Nanobody designs against a Lokiarchaeota MoaD/ThiS family protein

The target was a MoaD/ThiS family protein from a Candidatus Lokiarchaeota archaeon.

Target sequence: MSKNKVIQKELIKDKIELEKKAENYINIIVKFLSAWPSAIGNDKTINLSVEKGTSIRELLDFFNEKYGDIFSQVRKKIIILLNSQHVTALDGLDTRVREKDKVVMFLPFEGG

Starting nanobody, numbered sequentially along the chain: QVQLQESGGGLVQAGGSLRLSCAASGTILEFKAVGWYRQAPGKEREFVATISVFDRTDYADSVKGRFTISRDNAKNTVYLQMNSLKPEDTAVYYCAVSLGIRGPNRDEYAYWGQGTQVTVSS

This is the structural model for those sequences.
Amino acid sequence: MSKNKVIQKELIKDKIELEKKAENYINIIVKFLSAWPSAIGNDKTINLSVEKGTSIRELLDFFNEKYGDIFSQVRKKIIILLNSQHVTALDGLDTRVREKDKVVMFLPFEGG
Amino acid sequence: QVQLQESGGGLVQAGGSLRLSCAASGTILEFKAVGWYRQAPGKEREFVATISVFDRTDYADSVKGRFTISRDNAKNTVYLQMNSLKPEDTAVYYCAVSLGIRGPNRDEYAYWGQGTQVTVSS
Repeated sequence: MSKNKVIQKELIKDKIELEKKAENYINIIVKFLSAWPSAIGNDKTINLSVEKGTSIRELLDFFNEKYGDIFSQVRKKIIILLNSQHVTALDGLDTRVREKDKVVMFLPFEGG
Repeated sequence: QVQLQESGGGLVQAGGSLRLSCAASGTILEFKAVGWYRQAPGKEREFVATISVFDRTDYADSVKGRFTISRDNAKNTVYLQMNSLKPEDTAVYYCAVSLGIRGPNRDEYAYWGQGTQVTVSS
């Protein structure tokens, strides 16, 4: 019947629109390895959905905005591995992440 | 997959308070924007409140000063505290969760709960 076909067509259109929006996002894994300030967490692993083309710099900016001064105080000390490679061997902070990339962030040891 | 469960709705007298909860599984709300929407019978669904991944909040003018959105990351839950309730607040309340971490656009909520009924009697 034409009414059922119109309803079915609208449901398919809504699903297609949602799938188009989702295509702009990728899923990455971020790990805060070892000791971090308590508000951030030790050995914390998180799954993030970010826009395609997101850079390491943009990830740091996001965490800086989210955690504030606690993150900014340590930001320059962070060592960043993308899939086990130090980002300085890639494009540095301008390195862009891809689907299923693993970003490991850790702080160098600081003696008392 | 992502599942959202609203709770805390019910019948309350005008001037009363309710706290709605949106508990999630399959996603971590700490890194999502979360919004509350409501729909009264015969009306379009309308925006109520949103909280960004940075804990910045926004409210519809009709609820500003009376409703407060908040999150508890340890419980993976977002709340809507509703005070000074009025009969016009009667609606089904839905929570919605964004696709990613970038700026919540009201049109980018991808996951919706089943809704919880709030009824405010005079």

All structures and effects on binding are computed predictions, plausible at best, and none was measured.

Design 1. I28T/D107W was made in the starting nanobody. Ile28 in CDR1 had no stable contact, while Asp107 in CDR3 had a backbone hydrogen bond with target Lys21. The predicted verdict for binding was improvement. Neither new residue held a contact, so the cause was unclear, although binder Ile101 gained packing against target Leu48. This became the parent sequence, the base for further substitutions.

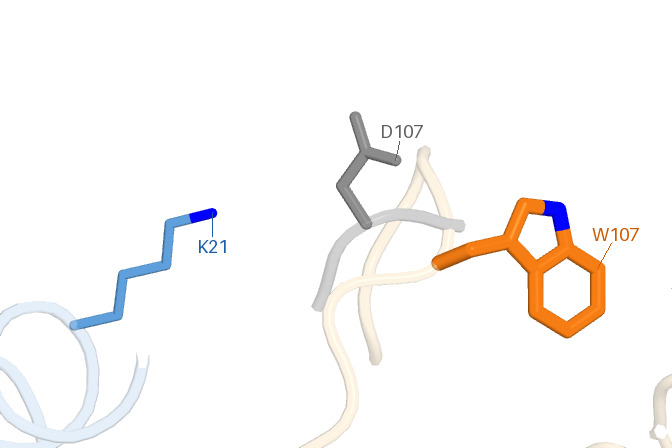
D107W near target Lys21, with the old side chain gray, the new one orange and target residues blue. Only one of the repeated predictions is pictured each time, with dashes for its possible hydrogen bonds; the text counts only contacts that most of the models share.

Design 2. G100L/Y109F changed CDR3 residues that only grazed the target, Gly100 at Tyr25 and Ser49, and Tyr109 at Leu18. Against the parent sequence, the variant lost heavily on predicted affinity. Both replacements remained marginal, but the nanobody shifted, separating its Arg56 from target Glu65 and its Leu99 from target Lys21. Position 100 may have had little room for a side chain.

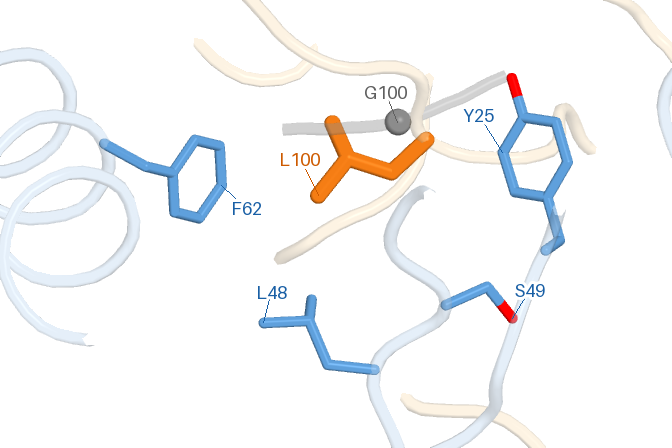
G100L with target Tyr25, Leu48, Ser49 and Phe62.

Design 3. L99G/R102F/E108S altered CDR3, where Leu99 lay against target Leu18, Lys21, Ala22 and Tyr25, Arg102 paired with target Glu65, and Glu108 brushed target Lys21. The substitutions greatly weakened predicted binding. Phe102 reached target Val50, Thr54 and Phe62, but Gly99 and Ser108 made little contact, and a shifted pose brought binder Glu44 near target Glu10. The lost packing and salt bridge, plus this repulsion, probably outweighed the new contacts.

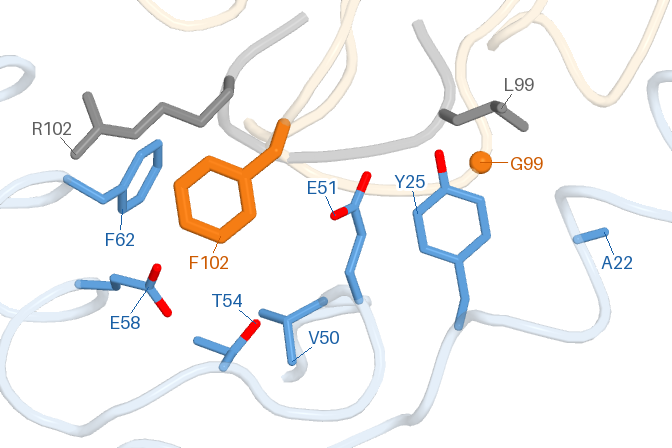
L99G/R102F with target Ala22, Tyr25, Val50, Glu51, Glu58 and Phe62.

Design 4. E30I/F31L changed CDR1. Glu30 formed a salt bridge with target Lys44 and a backbone hydrogen bond with target Lys66, while Phe31 nestled among target Ile46, Leu48, Phe62 and Lys66. Predicted binding went down sharply, and the nanobody could not be placed reliably. Removing the charge, shrinking the hydrophobic side chain, or both could have been responsible.

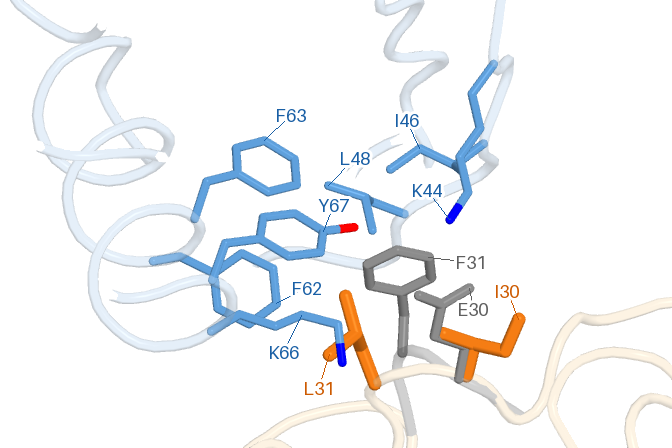
E30I/F31L laid onto the earlier pose, with target Lys44, Ile46, Leu48, Phe62 and Lys66.

Design 5. R56Y/A110V replaced CDR2 Arg56, which paired with target Glu65, and CDR3 Ala110, which skimmed target Leu18. The predicted verdict was impairment. Tyr56 found no lasting partner and Val110 stayed peripheral, so a salt bridge had apparently been given up with nothing in return.

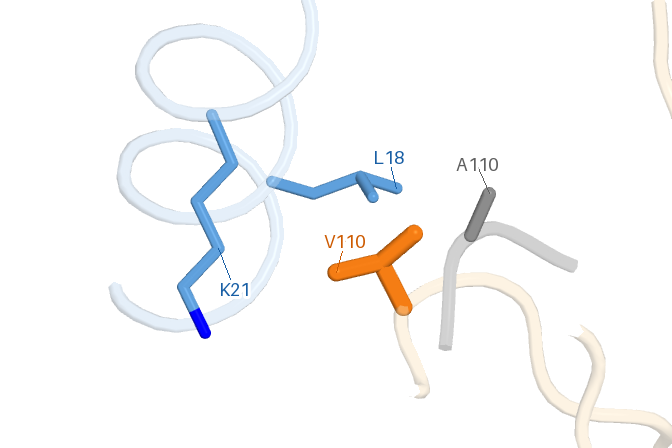
A110V with target Leu18 and Lys21.

Design 6. F31Y/V53P/I101G touched every CDR. Phe31, Val53 and Ile101 all leaned on target Phe62. Val53 also had a backbone hydrogen bond with target Lys66, and Ile101 covered target Leu48 and Val50 while bonding to the Ser49 backbone. The variant fell far behind the parent sequence on predicted affinity, with no dependable pose. An added hydroxyl, a constrained backbone and a deleted side chain could each have disrupted this hydrophobic patch.

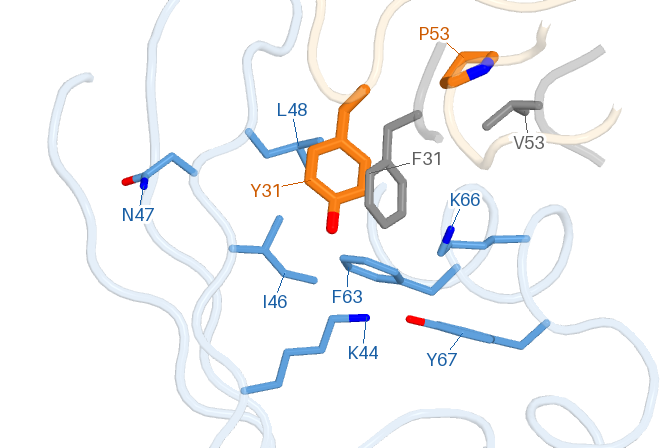
F31Y/V53P with target Lys44, Ile46, Leu48, Phe63, Lys66 and Tyr67.

Design 7. In K32I/F54Y/E108I, CDR2 Phe54 had rested on target Phe62, Glu65 and Lys66, while Lys32 and Glu108 had only brushed target Ser49 and Lys21, respectively. The substitutions weakened predicted binding. Tyr54 hydrogen-bonded to target Glu65 but left Phe62, Ile108 met target Asp14, and Ile32 held no contact. The shifted pose added CDR1 contacts and broke the binder's Arg56 salt bridge, a mixture that gave no clear explanation.

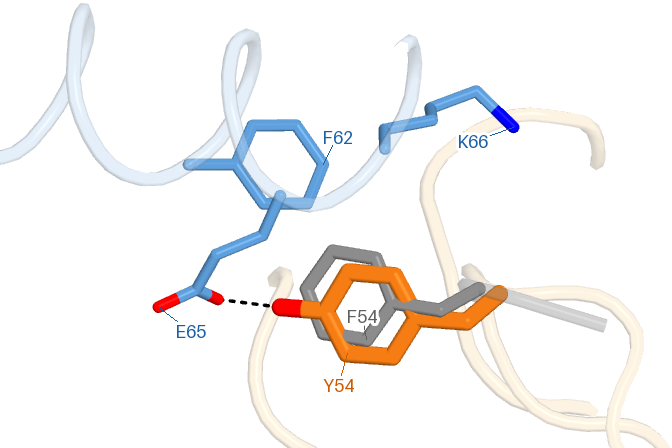
F54Y with target Phe62, Glu65 and Lys66.

Design 8. L99W/A110I enlarged Leu99, which spanned the target from Leu18 to Tyr25, and Ala110, at the edge of target Leu18. Modelled binding went down steeply. Trp99 kept target Ala22 and Tyr25 but lost Leu18 and Lys21, while Ile110 settled against Leu18. Binder Glu30 and Arg45 gained polar contacts with target Tyr67 and Asp14, respectively. The combined bulk may have fitted poorly, though the contacts hardly explained so large a drop.

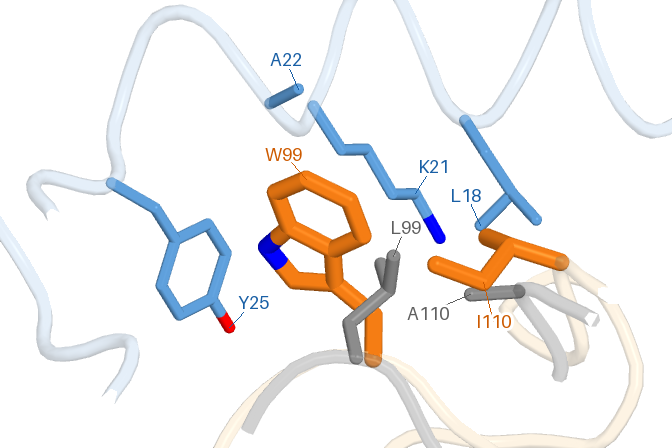
L99W/A110I with target Leu18, Lys21, Ala22 and Tyr25.

Design 9. F54P/Y109R replaced the CDR2 ring lying on target Phe62, Glu65 and Lys66, and the CDR3 tyrosine bordering target Leu18. The predicted verdict was severe impairment, and no trustworthy pose emerged. Proline may have distorted CDR2, or losing Tyr109 may have unsettled CDR3.

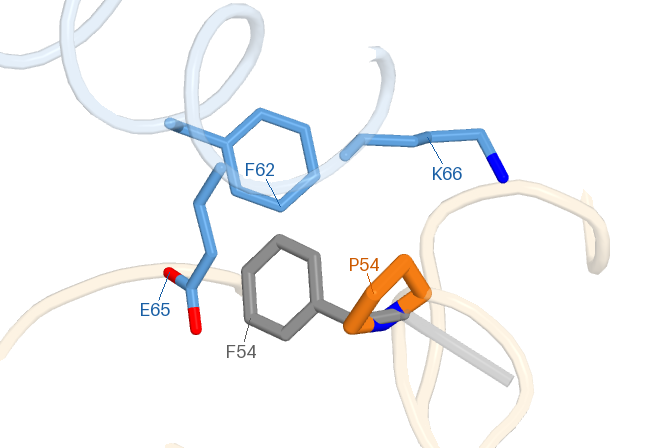
F54P with target Phe62, Glu65 and Lys66.

Design 10. F31L/V53T/L99A changed Phe31 and Val53, both against target Phe62, and Leu99, against target Lys21 and Tyr25. Compared with the parent sequence, the variant lost badly on predicted affinity, and its placement was uncertain. Each substitution reduced hydrophobic surface, which probably left too little to seat the nanobody.

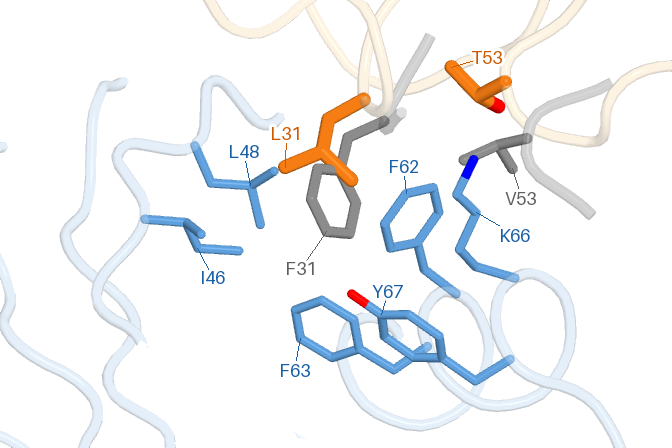
F31L/V53T with target Ile46, Leu48, Phe62, Phe63, Lys66 and Tyr67.

Design 11. F31L/I101L/A110R altered Phe31 and Ile101, which shared target Leu48 and Phe62, and Ala110 near target Leu18. The set greatly weakened predicted binding and left the pose unresolved. Losing the Phe31 ring was again a plausible cause, though the accompanying substitutions prevented a firm assignment.

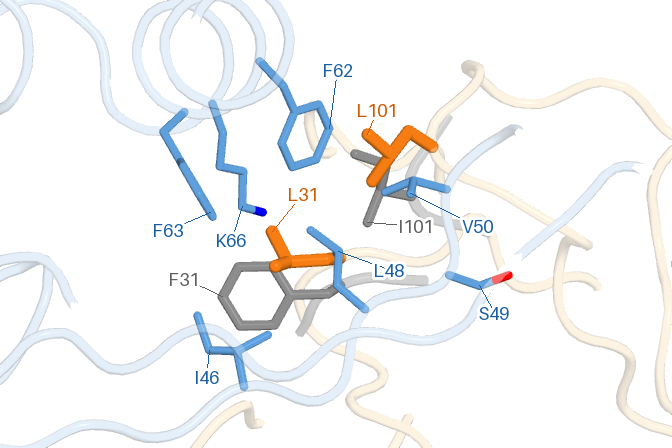
F31L/I101L with target Ile46, Leu48, Ser49, Val50, Phe62 and Lys66.

Design 12. F54L/I101L/A110Y replaced Phe54 on the target's Phe62–Lys66 helix, Ile101 on its Leu48–Val50 strand, and Ala110 beside its Leu18. Predicted binding went down. Leu101 preserved the isoleucine's contacts, Leu54 kept target Glu65 and Lys66 but not Phe62, and Tyr110 stayed marginal. The nanobody moved, losing the bonds from its Glu30 to target Lys66 and its Arg56 to target Glu65, which may have contributed.

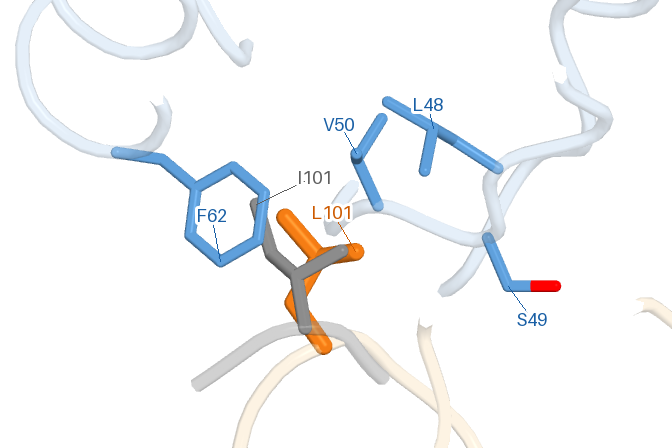
I101L with target Leu48, Ser49, Val50 and Phe62.

Design 13. W107D restored the original residue where Trp107 had no persistent target contact. The predicted verdict was essentially no change. Asp107 also stayed clear of the target, suggesting that the gain in design 1 had come from I28T. The parent sequence kept Trp107.

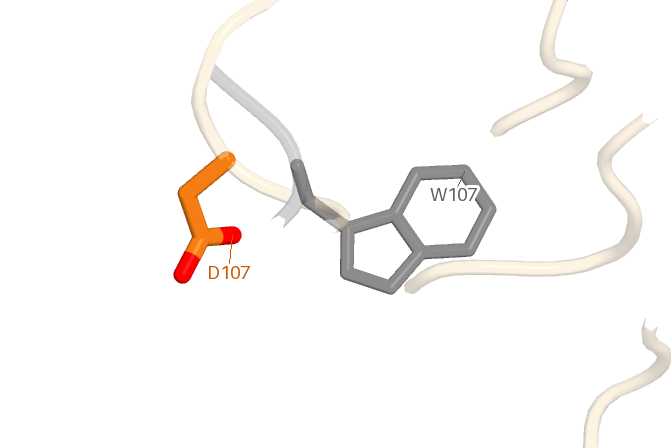
W107D, with no target residue close enough to be drawn.

Design 14. L99F put a ring in place of the leucine touching target Leu18, Lys21, Ala22 and Tyr25. The variant roughly tied with the parent sequence on predicted affinity. Phe99 touched the same residues, so this surface apparently accepted either medium-sized hydrophobic side chain. Leu99 was retained.

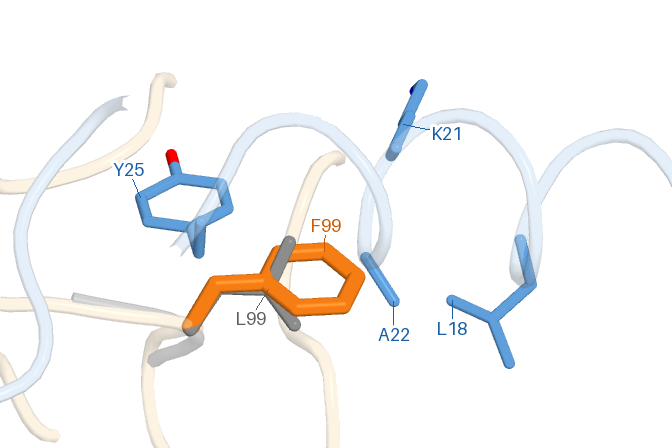
L99F with target Leu18, Lys21, Ala22 and Tyr25.

Design 15. E30R reversed the charge of the CDR1 residue that paired with target Lys44 and lay against Lys66. It drastically weakened predicted binding, and no reliable pose remained. As a lone substitution, it tied the loss to position 30, where arginine presumably replaced attraction to the lysines with repulsion.

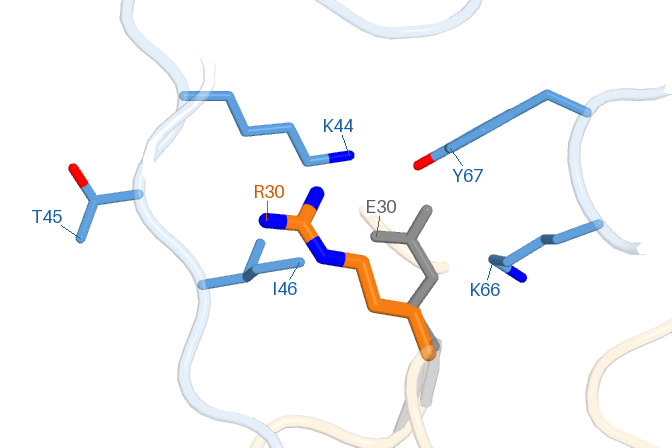
E30R laid onto the earlier pose, with target Lys44, Thr45, Ile46, Lys66 and Tyr67.

Design 16. F31L/F54T/R56L replaced both phenylalanines contacting target Phe62 and Lys66, along with the arginine paired with target Glu65. Predicted binding went far down, without a credible pose. Stripping aromatic packing and a salt bridge from the same target helix was probably too much at once.

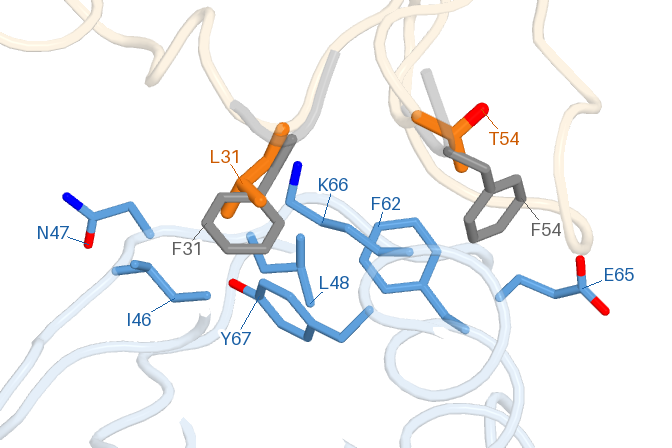
F31L/F54T with target Ile46, Leu48, Phe62, Glu65, Lys66 and Tyr67.

Design 17. F31L/F54K changed the same phenylalanines at target Phe62 and Lys66 while keeping Arg56. The predicted verdict was major impairment, again with uncertain placement. Lys54 could in principle have paired with target Glu65, but it might also have repelled Lys66, and it apparently could not offset the missing rings.

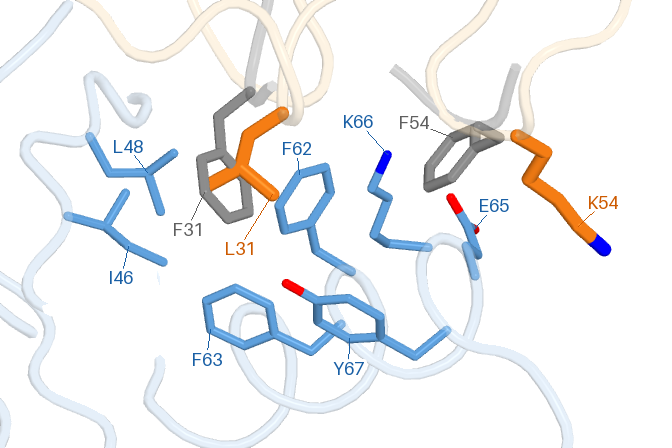
F31L/F54K with target Ile46, Leu48, Phe62, Glu65 and Lys66.

Design 18. E108R reversed the charge of a CDR3 residue in glancing contact with target Lys21. Against the parent sequence, the variant won on predicted affinity. Arg108 formed a salt bridge with target Asp14, which likely outweighed binder Leu99 slipping off target Ala22. This became the new parent sequence.

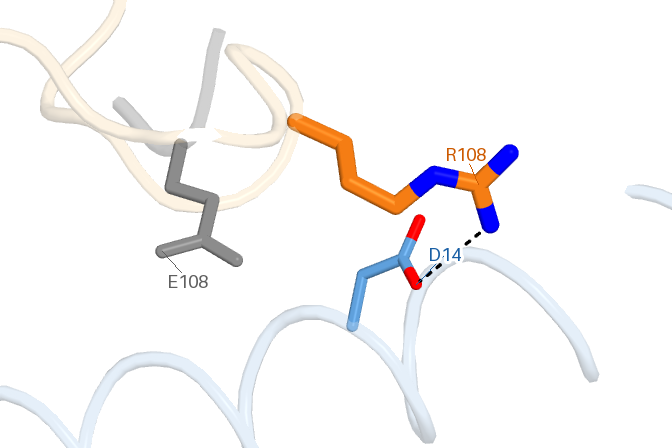
E108R with target Asp14, the old binder laid onto the new pose.

Design 19. K32N/F54L/W107D replaced Lys32, which grazed target Ser49, Phe54, which covered target Phe62, Glu65 and Lys66, and Trp107, which had no regular partner. The substitutions strengthened predicted binding. Asn32 and Asp107 held no contacts, and Leu54 kept only target Lys66. The pose shifted, breaking the binder's Arg56 salt bridge and drawing its Leu99 off target Leu18 and Lys21. Binder Thr28, however, now lay against target Ile46 and hydrogen-bonded to the Asn47 backbone. That strand pairing may have supplied the gain, though no single substitution could be credited. All were kept.

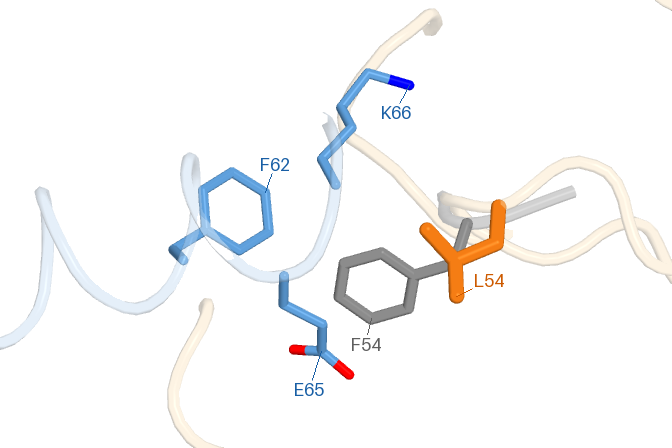
F54L with target Phe62, Glu65 and Lys66.

Design 19 was the best overall. It differed from the start by I28T/K32N/F54L/E108R, had a confidently modelled interface, and was predicted to bind far better.

Final sequence: QVQLQESGGGLVQAGGSLRLSCAASGTTLEFNAVGWYRQAPGKEREFVATISVLDRTDYADSVKGRFTISRDNAKNTVYLQMNSLKPEDTAVYYCAVSLGIRGPNRDRYAYWGQGTQVTVSS

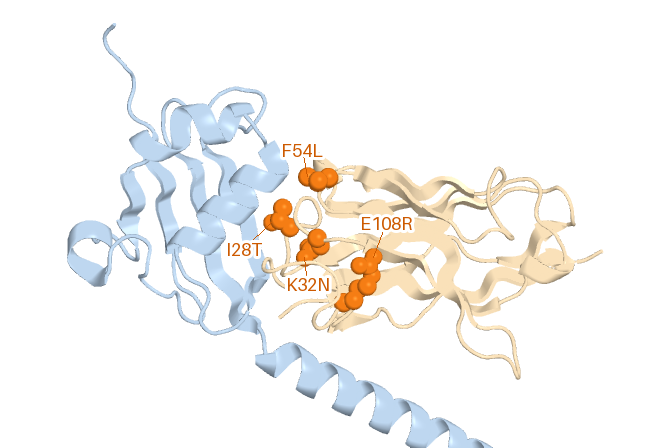
The final complex, with the target pale blue, the binder pale orange and side chains that differ from the start as orange spheres.

The predictions favored hydrophobic coverage of the target's Ile46–Val50 strand and the adjacent helix around Phe62 and Lys66. Binder Phe31, Val53 and Ile101 supplied it. Every design that replaced Phe31 lost its pose, although that position was never changed alone. They also favored an acidic residue at binder position 30, facing target Lys44, and backbone pairing along the strand, from binder Thr28 to target Asn47 and binder Gly100 to target Ser49.

At the edges, binder position 99 accepted leucine or phenylalanine against target Tyr25, and Arg102 ended up paired with target Glu58. Arginine was preferred to glutamate at binder position 108, though its bridge to target Asp14 was not among the final model's main contacts. Binder position 107 tolerated aspartate or tryptophan, and both the Phe54 ring and the Arg56 salt bridge proved dispensable in the final pose.

The clearest thing to avoid was a positive charge at binder position 30. On weaker evidence from combined substitutions, the predictions also disfavored replacing Phe31, proline in CDR2, removing most or all of the side chain at 99 or 101, and adding bulk at 100 or 110.